The target is a BON domain-containing protein from Hyphomicrobiales: MGSYREDVRTQVLNALHWDVAVPRHRVAVEVKDGWVTMSGQVDLPYQRQCAESDVRHVPGVVGVINQIRLPGETAQGASSGI

The starting design is a 73-residue helical minibinder: SRVEEARREFYIIKRTKGIEAAAVAYLNLVKEGKADVFLEIVEKGDEEIRREMESFFGAGPFAEIIERARERQ

In silico complex, binder last:
């Protein structure tokens, strides 16, 4: 057997952890079949966008559902990001 | 030098794309393994860049960014 990669969830968490643009402990992820759902609350729009960019660049990610919210956004379960 | 190049790039990006883009580009220095360049500029190398970053992010969040960048050195 060849080399094995760490699972996608671990790689996603590492990518988010190392990006100083993403506040620690404010973003949660769920990964299913390569689809990553991000949730939580951040203070500024760039934080949400940087988190999504980090996740999309992880090998094995098929798509991203971004449910991270900004202060004042209503929590209706839908993400406004791509 | 890498420091002077990074300083000039902040002002170019700020002028062409605005303060948010410049500030985020600087955070990407840390992500790219250039935390030493980032810290040298914002802690001592350019008071104007430090002040603008602090104003954009807020004093508390900017202090946290600096601490995380130090962890990456």
């Amino acid at each position: 057997m060849g080399s094995y990669r760490e699972d996608v969830r671990t790689q996603v968490l590492n990518a988010l952890h190392w990006d100083v643009a993403v506040p620690r402990h404010r973003v949660a992820v769920e990964v299913k079949d390569g689809w990553v759902t991000m949730s939580g609350q951040v203070d500024l729009p760039y934080q949400r966008q940087c988190a999504e960019s980090d996740v999309r660049h992880v090998p094995g990610v098929v798509g991203v559902i971004n449910q991270i919210r900004l202060p004042g956004e209503t929590a209706q379960g839908a993400s406004s990001g791509i | 030098s890498r420091v002077e190049e990074a300083r000039r790039e902040f002002y170019i990006i700020k002028r062409t794309k605005g303060i948010e883009a410049a500030a985020v580009a600087y955070l990407n220095l840390v992500k790219e393994g250039k935390a030493d360049v980032f810290l040298e500029i914002v802690e001592k190398g350019d008071e104007e860049i430090r002040r603008e970053m602090e104003s954009f992010f807020g004093a508390g969040p900017f202090a946290e960014i600096i601490e995380r960048a130090r962890e990456r050195q």

The site combines a target loop, Asp19 to Arg24, with the preceding His17 and Trp18 and a nearby helix carrying Tyr46. The binder faces it with helices 2, 4 and 5. However plausible they look, the structures and binding effects described here are all computed, not measured.

## Round 1: I19L, V24L, R68K

With I19L, V24L and R68K, predicted binding comes out far weaker than for the starting design. Binder Arg68 normally hydrogen bonds to the target backbone at His17, Asp19, Val20 and Val22. Binder Val24 rests on target Tyr46, while binder Ile19 makes no lasting contact. The variant has no reliable bound arrangement. Lysine keeps arginine's charge but lacks its broad hydrogen-bonding head, a possible cause that these combined mutations cannot establish.

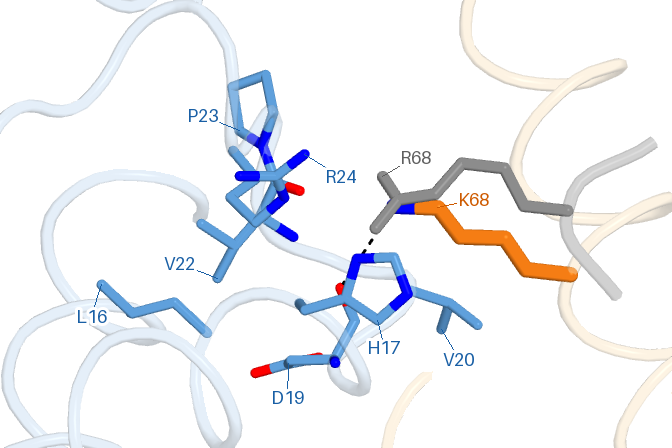
R68K beside target His17, Asp19, Val20 and Val22, with the old side chain in gray, the new one in orange and target residues in blue. Throughout, dashed lines are the polar contacts of just the one model drawn; some don't hold up in repeat predictions, and the text doesn't count them.

## Round 2: F57I

The predicted effect of F57I on binding is strongly favorable. On binder helix 4, isoleucine lies against target Tyr46, as phenylalanine did. The gains appear elsewhere: binder Val24 now reaches target Cys50, and binder Phe56 meets target Leu44. A smaller hydrophobic side chain may let the surfaces settle closer together. This variant becomes the working design.

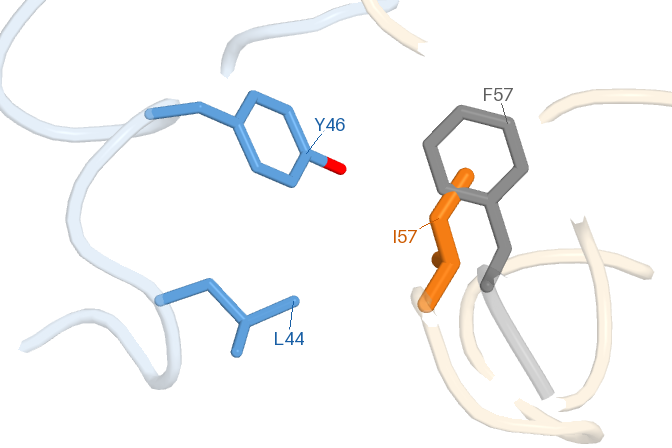
F57I with target Leu44 and Tyr46.

## Round 3: E20D, L27F, V30K

This round tries E20D, L27F and V30K, and modelled binding drops sharply. All sit on binder helix 2. In the working design, Glu20 leans on target Tyr46 and hydrogen bonds to its backbone, Leu27 spans target Val20, Ala21 and Tyr46, and Val30 touches target Val20. No convincing complex emerges. Shorter reach, added bulk or a charge beside a hydrophobic patch could each be responsible.

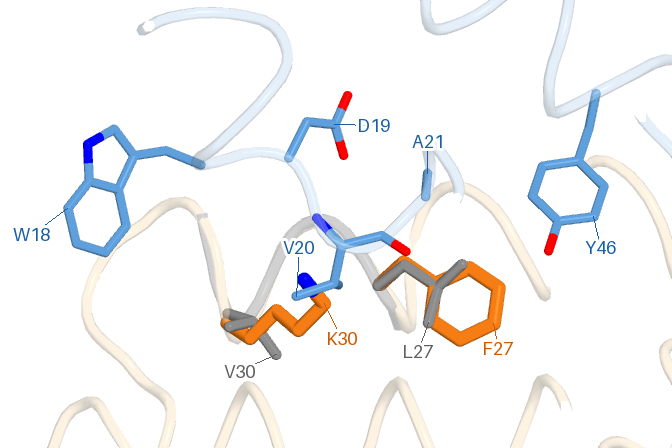
L27F and V30K overlaid on the earlier design's pose, near target Val20, Ala21 and Tyr46.

## Round 4: R68A

The R68A variant is predicted to bind far less strongly than the working design. Alanine on binder helix 5 can supply neither arginine's hydrogen bonds to the target backbone nor its long contact surface against target Val20 and Arg24. The binder's placement becomes uncertain, suggesting that Arg68 is an anchor despite the nearby positive charge of target Arg24.

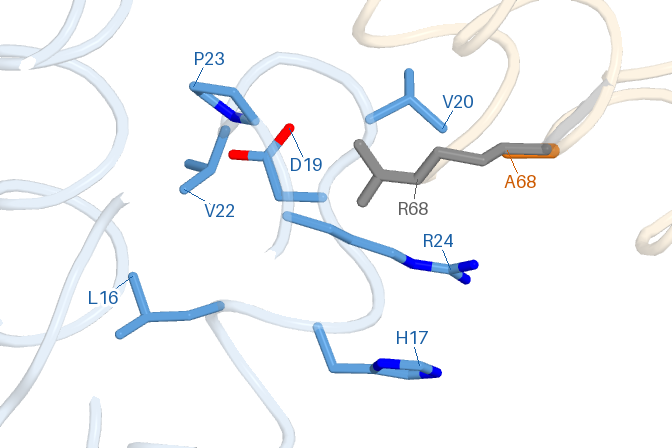
R68A superimposed on the earlier pose, with target His17, Asp19, Val20, Val22 and Arg24.

## Round 5: V24M

With V24M, computed binding comes out weaker than for the working design. Methionine on binder helix 2 touches target Tyr46 and Cys50, just as valine does, so the contacts alone don't explain the loss. Compact valine may fit this spot better than a long, flexible chain, and it stays.

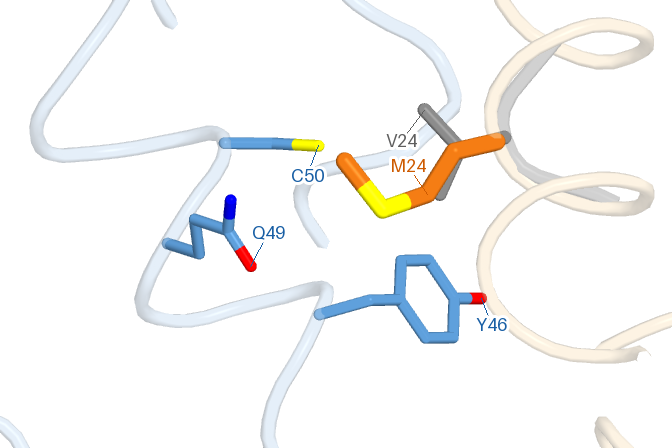
V24M beside target Tyr46, Gln49 and Cys50.

## Round 6: R68P

The modelled effect of R68P on binding is severely detrimental. Arginine's grip on the target loop is removed, and no dependable pose is found. Proline also tends to disrupt helices, but since alanine fares badly here too, losing the arginine may be explanation enough.

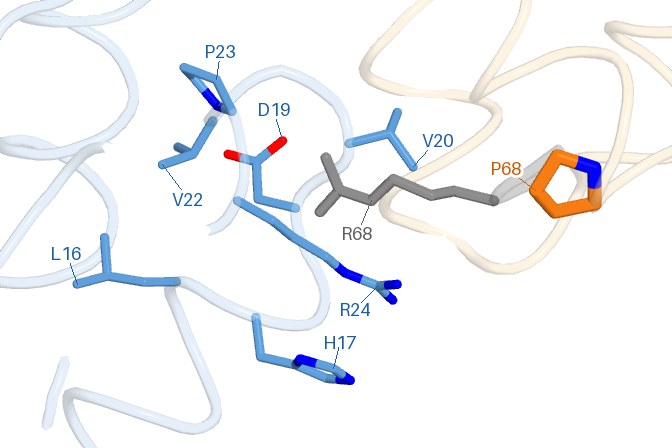
R68P laid onto the earlier pose, near target His17, Asp19, Val20 and Val22.

## Round 7: R68L, E71L, R72Q

Next come R68L, E71L and R72Q, and predicted binding falls steeply. Alongside Arg68 on binder helix 5, Glu71 normally forms a salt bridge with target Arg24, while Arg72 lies against target Trp18 and hydrogen bonds to its backbone. The variant cannot be placed with confidence. Losing Arg68 could account for that, leaving the cost of the other mutations unknown.

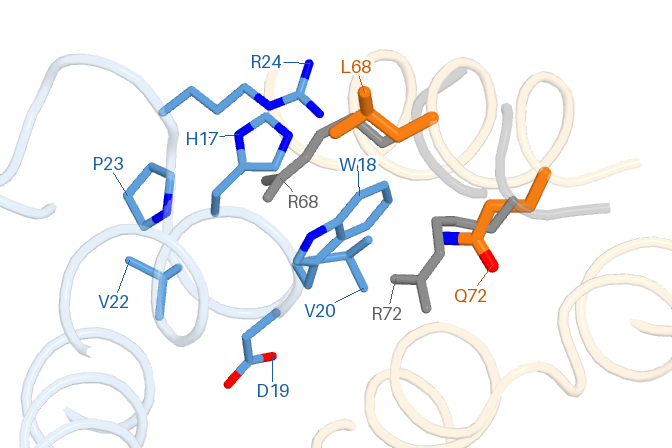
R68L and R72Q overlaid on the earlier pose, with target Trp18, Val20 and Arg24.

## Round 8: Y26L, N28K, E32N

The variant carrying Y26L, N28K and E32N is expected to bind more strongly than the working design. None of these binder helix 2 positions contacts the target consistently, before or after, and binder Lys31 loses a salt bridge to target Asp19. The contacts therefore don't explain the gain, which might reflect the binder's internal packing or its more positive charge. All three mutations join F57I in the working design.

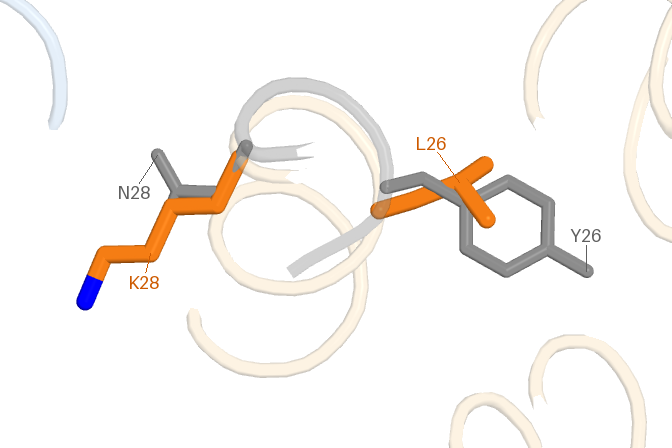
Y26L and N28K, with no target residue close enough to be drawn.

## Round 9: L27A

With L27A, predicted binding comes out far weaker than for the new working design. Binder Leu27 bridges the two parts of the site, touching Val20 and Ala21 on the target loop and Tyr46 on the target helix. Alanine is probably too short to fill that hydrophobic space, and the variant lacks a well-defined pose.

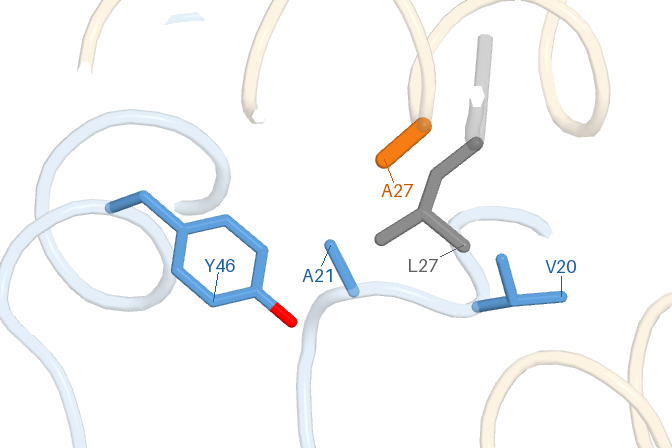
L27A with target Val20, Ala21 and Tyr46.

## Round 10: E20P, I57V, E71Q

The computed effect of E20P, I57V and E71Q on binding is strongly unfavorable. Binder Glu20 and Ile57 both normally contact target Tyr46, and their replacements are smaller. Glutamine at binder position 71 lacks the charge to form a salt bridge with target Arg24. The bound structure is uncertain, and these possible costs cannot be separated.

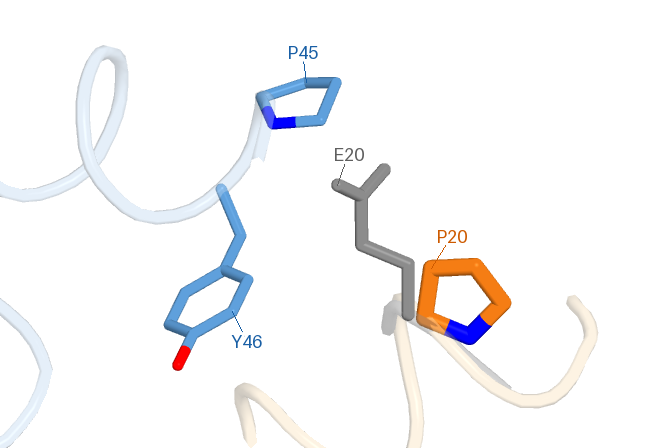
E20P superimposed on the earlier pose, beside target Pro45 and Tyr46.

## Round 11: V24A, L27A, E71K

This round tries V24A, L27A and E71K, and binding drops sharply in the model. The alanines trim the binder surface that covers target Val20, Ala21, Tyr46 and Cys50, while lysine reverses the charge facing target Arg24. No reliable complex results. L27A is already very costly alone, so this says little about its companions.

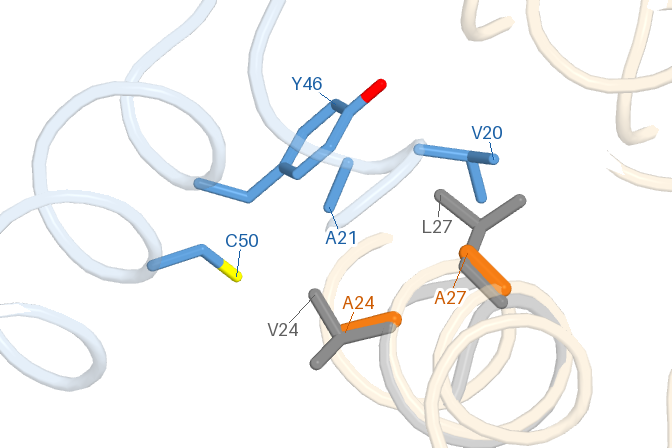
V24A and L27A laid onto the earlier pose, with target Val20, Ala21, Tyr46 and Cys50.

## Round 12: I57N, I65V, E71R

The I57N, I65V and E71R variant is predicted to bind much less strongly than the working design. Binder Ile57 normally meets target Tyr46, and Ile65 on binder helix 5 touches target Val20. The mutations make the first polar and shorten the second, while E71R replaces the acidic partner of target Arg24 with a like charge. Any could contribute, and there is no trustworthy pose to inspect.

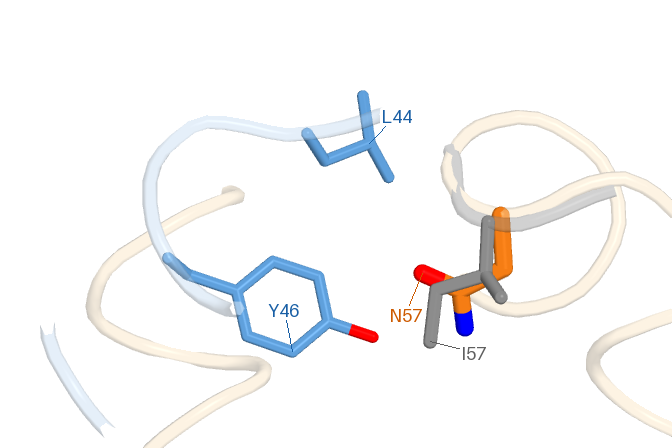
I57N overlaid on the earlier pose, near target Leu44 and Tyr46.

## Round 13: E20Q, I65A, R72K

With E20Q, I65A and R72K, modelled binding comes out far weaker. Binder Gln20 still lies against target Tyr46, but trades the hydrogen bond to its backbone for one to target Gln49. Binder Ala65 only grazes target Val20. Binder Lys72 stays against target Trp18, loses the backbone hydrogen bond and sits near the positive target Arg24.

Elsewhere, binder Lys31 regains its salt bridge to target Asp19, and binder Ile57 reaches target Leu44. These additions apparently fail to offset the losses: new contacts need not make a better interface.

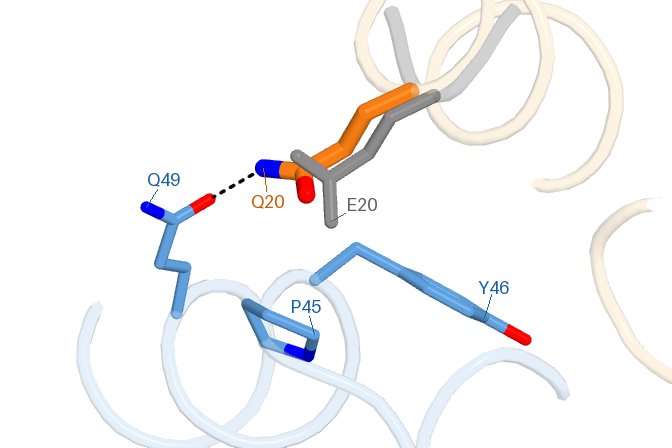
E20Q with target Pro45, Tyr46 and Gln49.

## Round 14: E20L

The predicted effect of E20L on binding is highly detrimental. Leucine could in principle cover target Tyr46, but its side chain cannot make the hydrogen bond that binder Glu20 forms with that residue's backbone. The variant has no clear bound position, suggesting that this spot needs a polar group as well as surface contact.

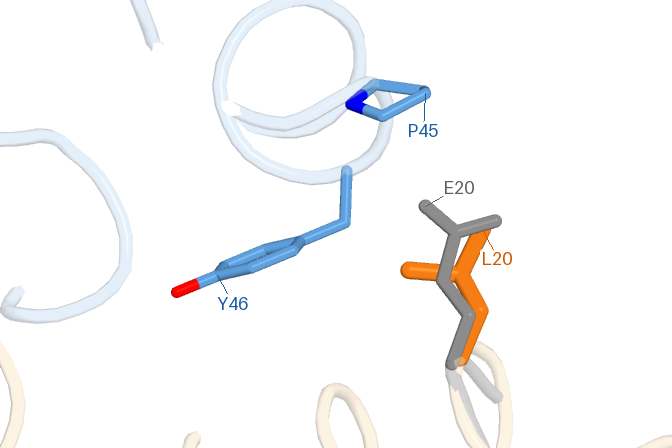
E20L superimposed on the earlier pose, beside target Pro45 and Tyr46.

## Round 15: R68N

Next is R68N, and computed binding falls a long way. Asparagine can donate hydrogen bonds, but it is neutral and much shorter than arginine. It probably cannot reach across the target backbone from His17 to Val22, and the binder's placement is again unresolved. Polarity alone seems insufficient.

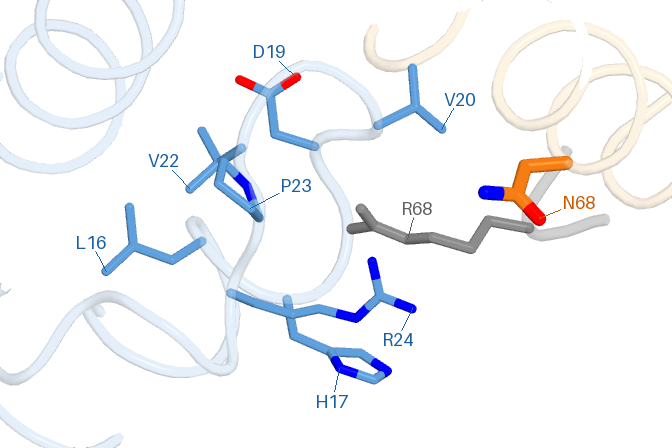
R68N near target His17, Asp19, Val20 and Val22.

## Round 16: G33K, R68K, E71A

The G33K, R68K and E71A variant is expected to bind far less strongly than the working design. Binder Lys68 touches target Val20 but makes none of arginine's backbone hydrogen bonds, and binder Ala71 gives up the salt bridge to target Arg24. Position 33, in a binder loop, makes no persistent contact either way.

New contacts, from binder Lys31 to target Asp19 and from binder Arg72 to the backbone of target His17, do not appear to compensate. The pose suggests that charge alone cannot replace Arg68, though the accompanying mutations may share the cost.

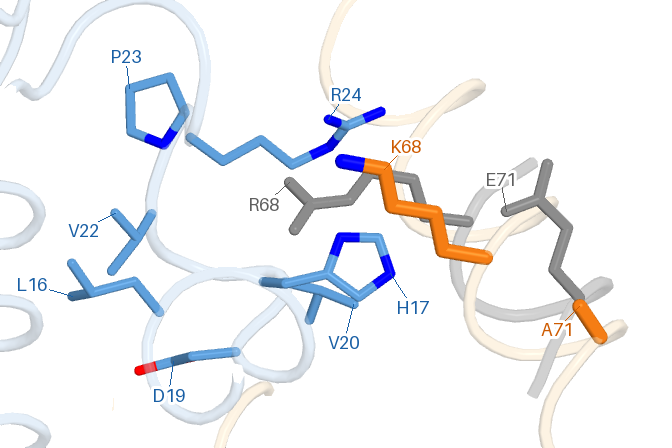
R68K and E71A with target His17, Asp19, Val20, Val22 and Arg24.

## What this target wants

The best design is the one from round 8, carrying Y26L, N28K, E32N and F57I. It has a confidently modelled interface and is predicted to bind far more strongly than the starting design.

Its sequence is: SRVEEARREFYIIKRTKGIEAAAVALLKLVKNGKADVFLEIVEKGDEEIRREMESFIGAGPFAEIIERARERQ

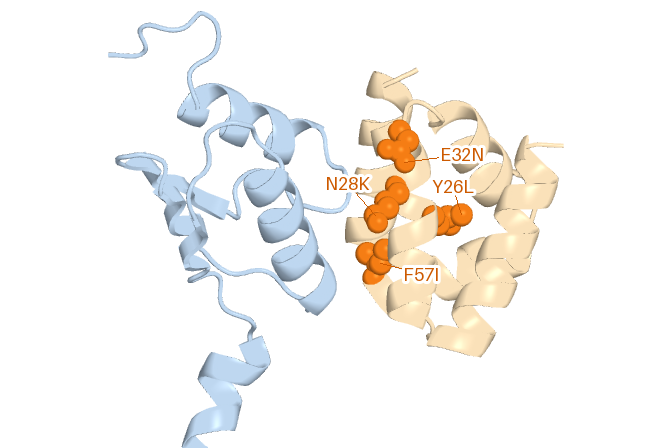
The whole final complex, with the target in pale blue, the binder in pale orange and the side chains changed by Y26L, N28K, E32N and F57I as orange spheres.

The predictions favor a closely fitted hydrophobic surface over target Val20, Ala21 and Tyr46. Size matters in both directions: the binder does better with leucine than alanine at 27, but with valine than methionine at 24, and isoleucine than phenylalanine at 57. Binder Val30, Phe56 and Ile65 complete this surface, though none is tested alone.

Around it, they favor polar side chains that reach the target backbone: binder Arg68 at the loop and binder Glu20 at target Tyr46. The best design also keeps binder Arg72 against target Trp18, and salt bridges from binder Glu71 and Lys31 to target Arg24 and Asp54 respectively, although their individual value is less certain. Y26L, N28K and E32N help as a group without steady target contact.

Above all, the predictions argue against replacing the binder's Arg68, cutting back its Leu27, or exchanging its Glu20 for a purely hydrophobic side chain.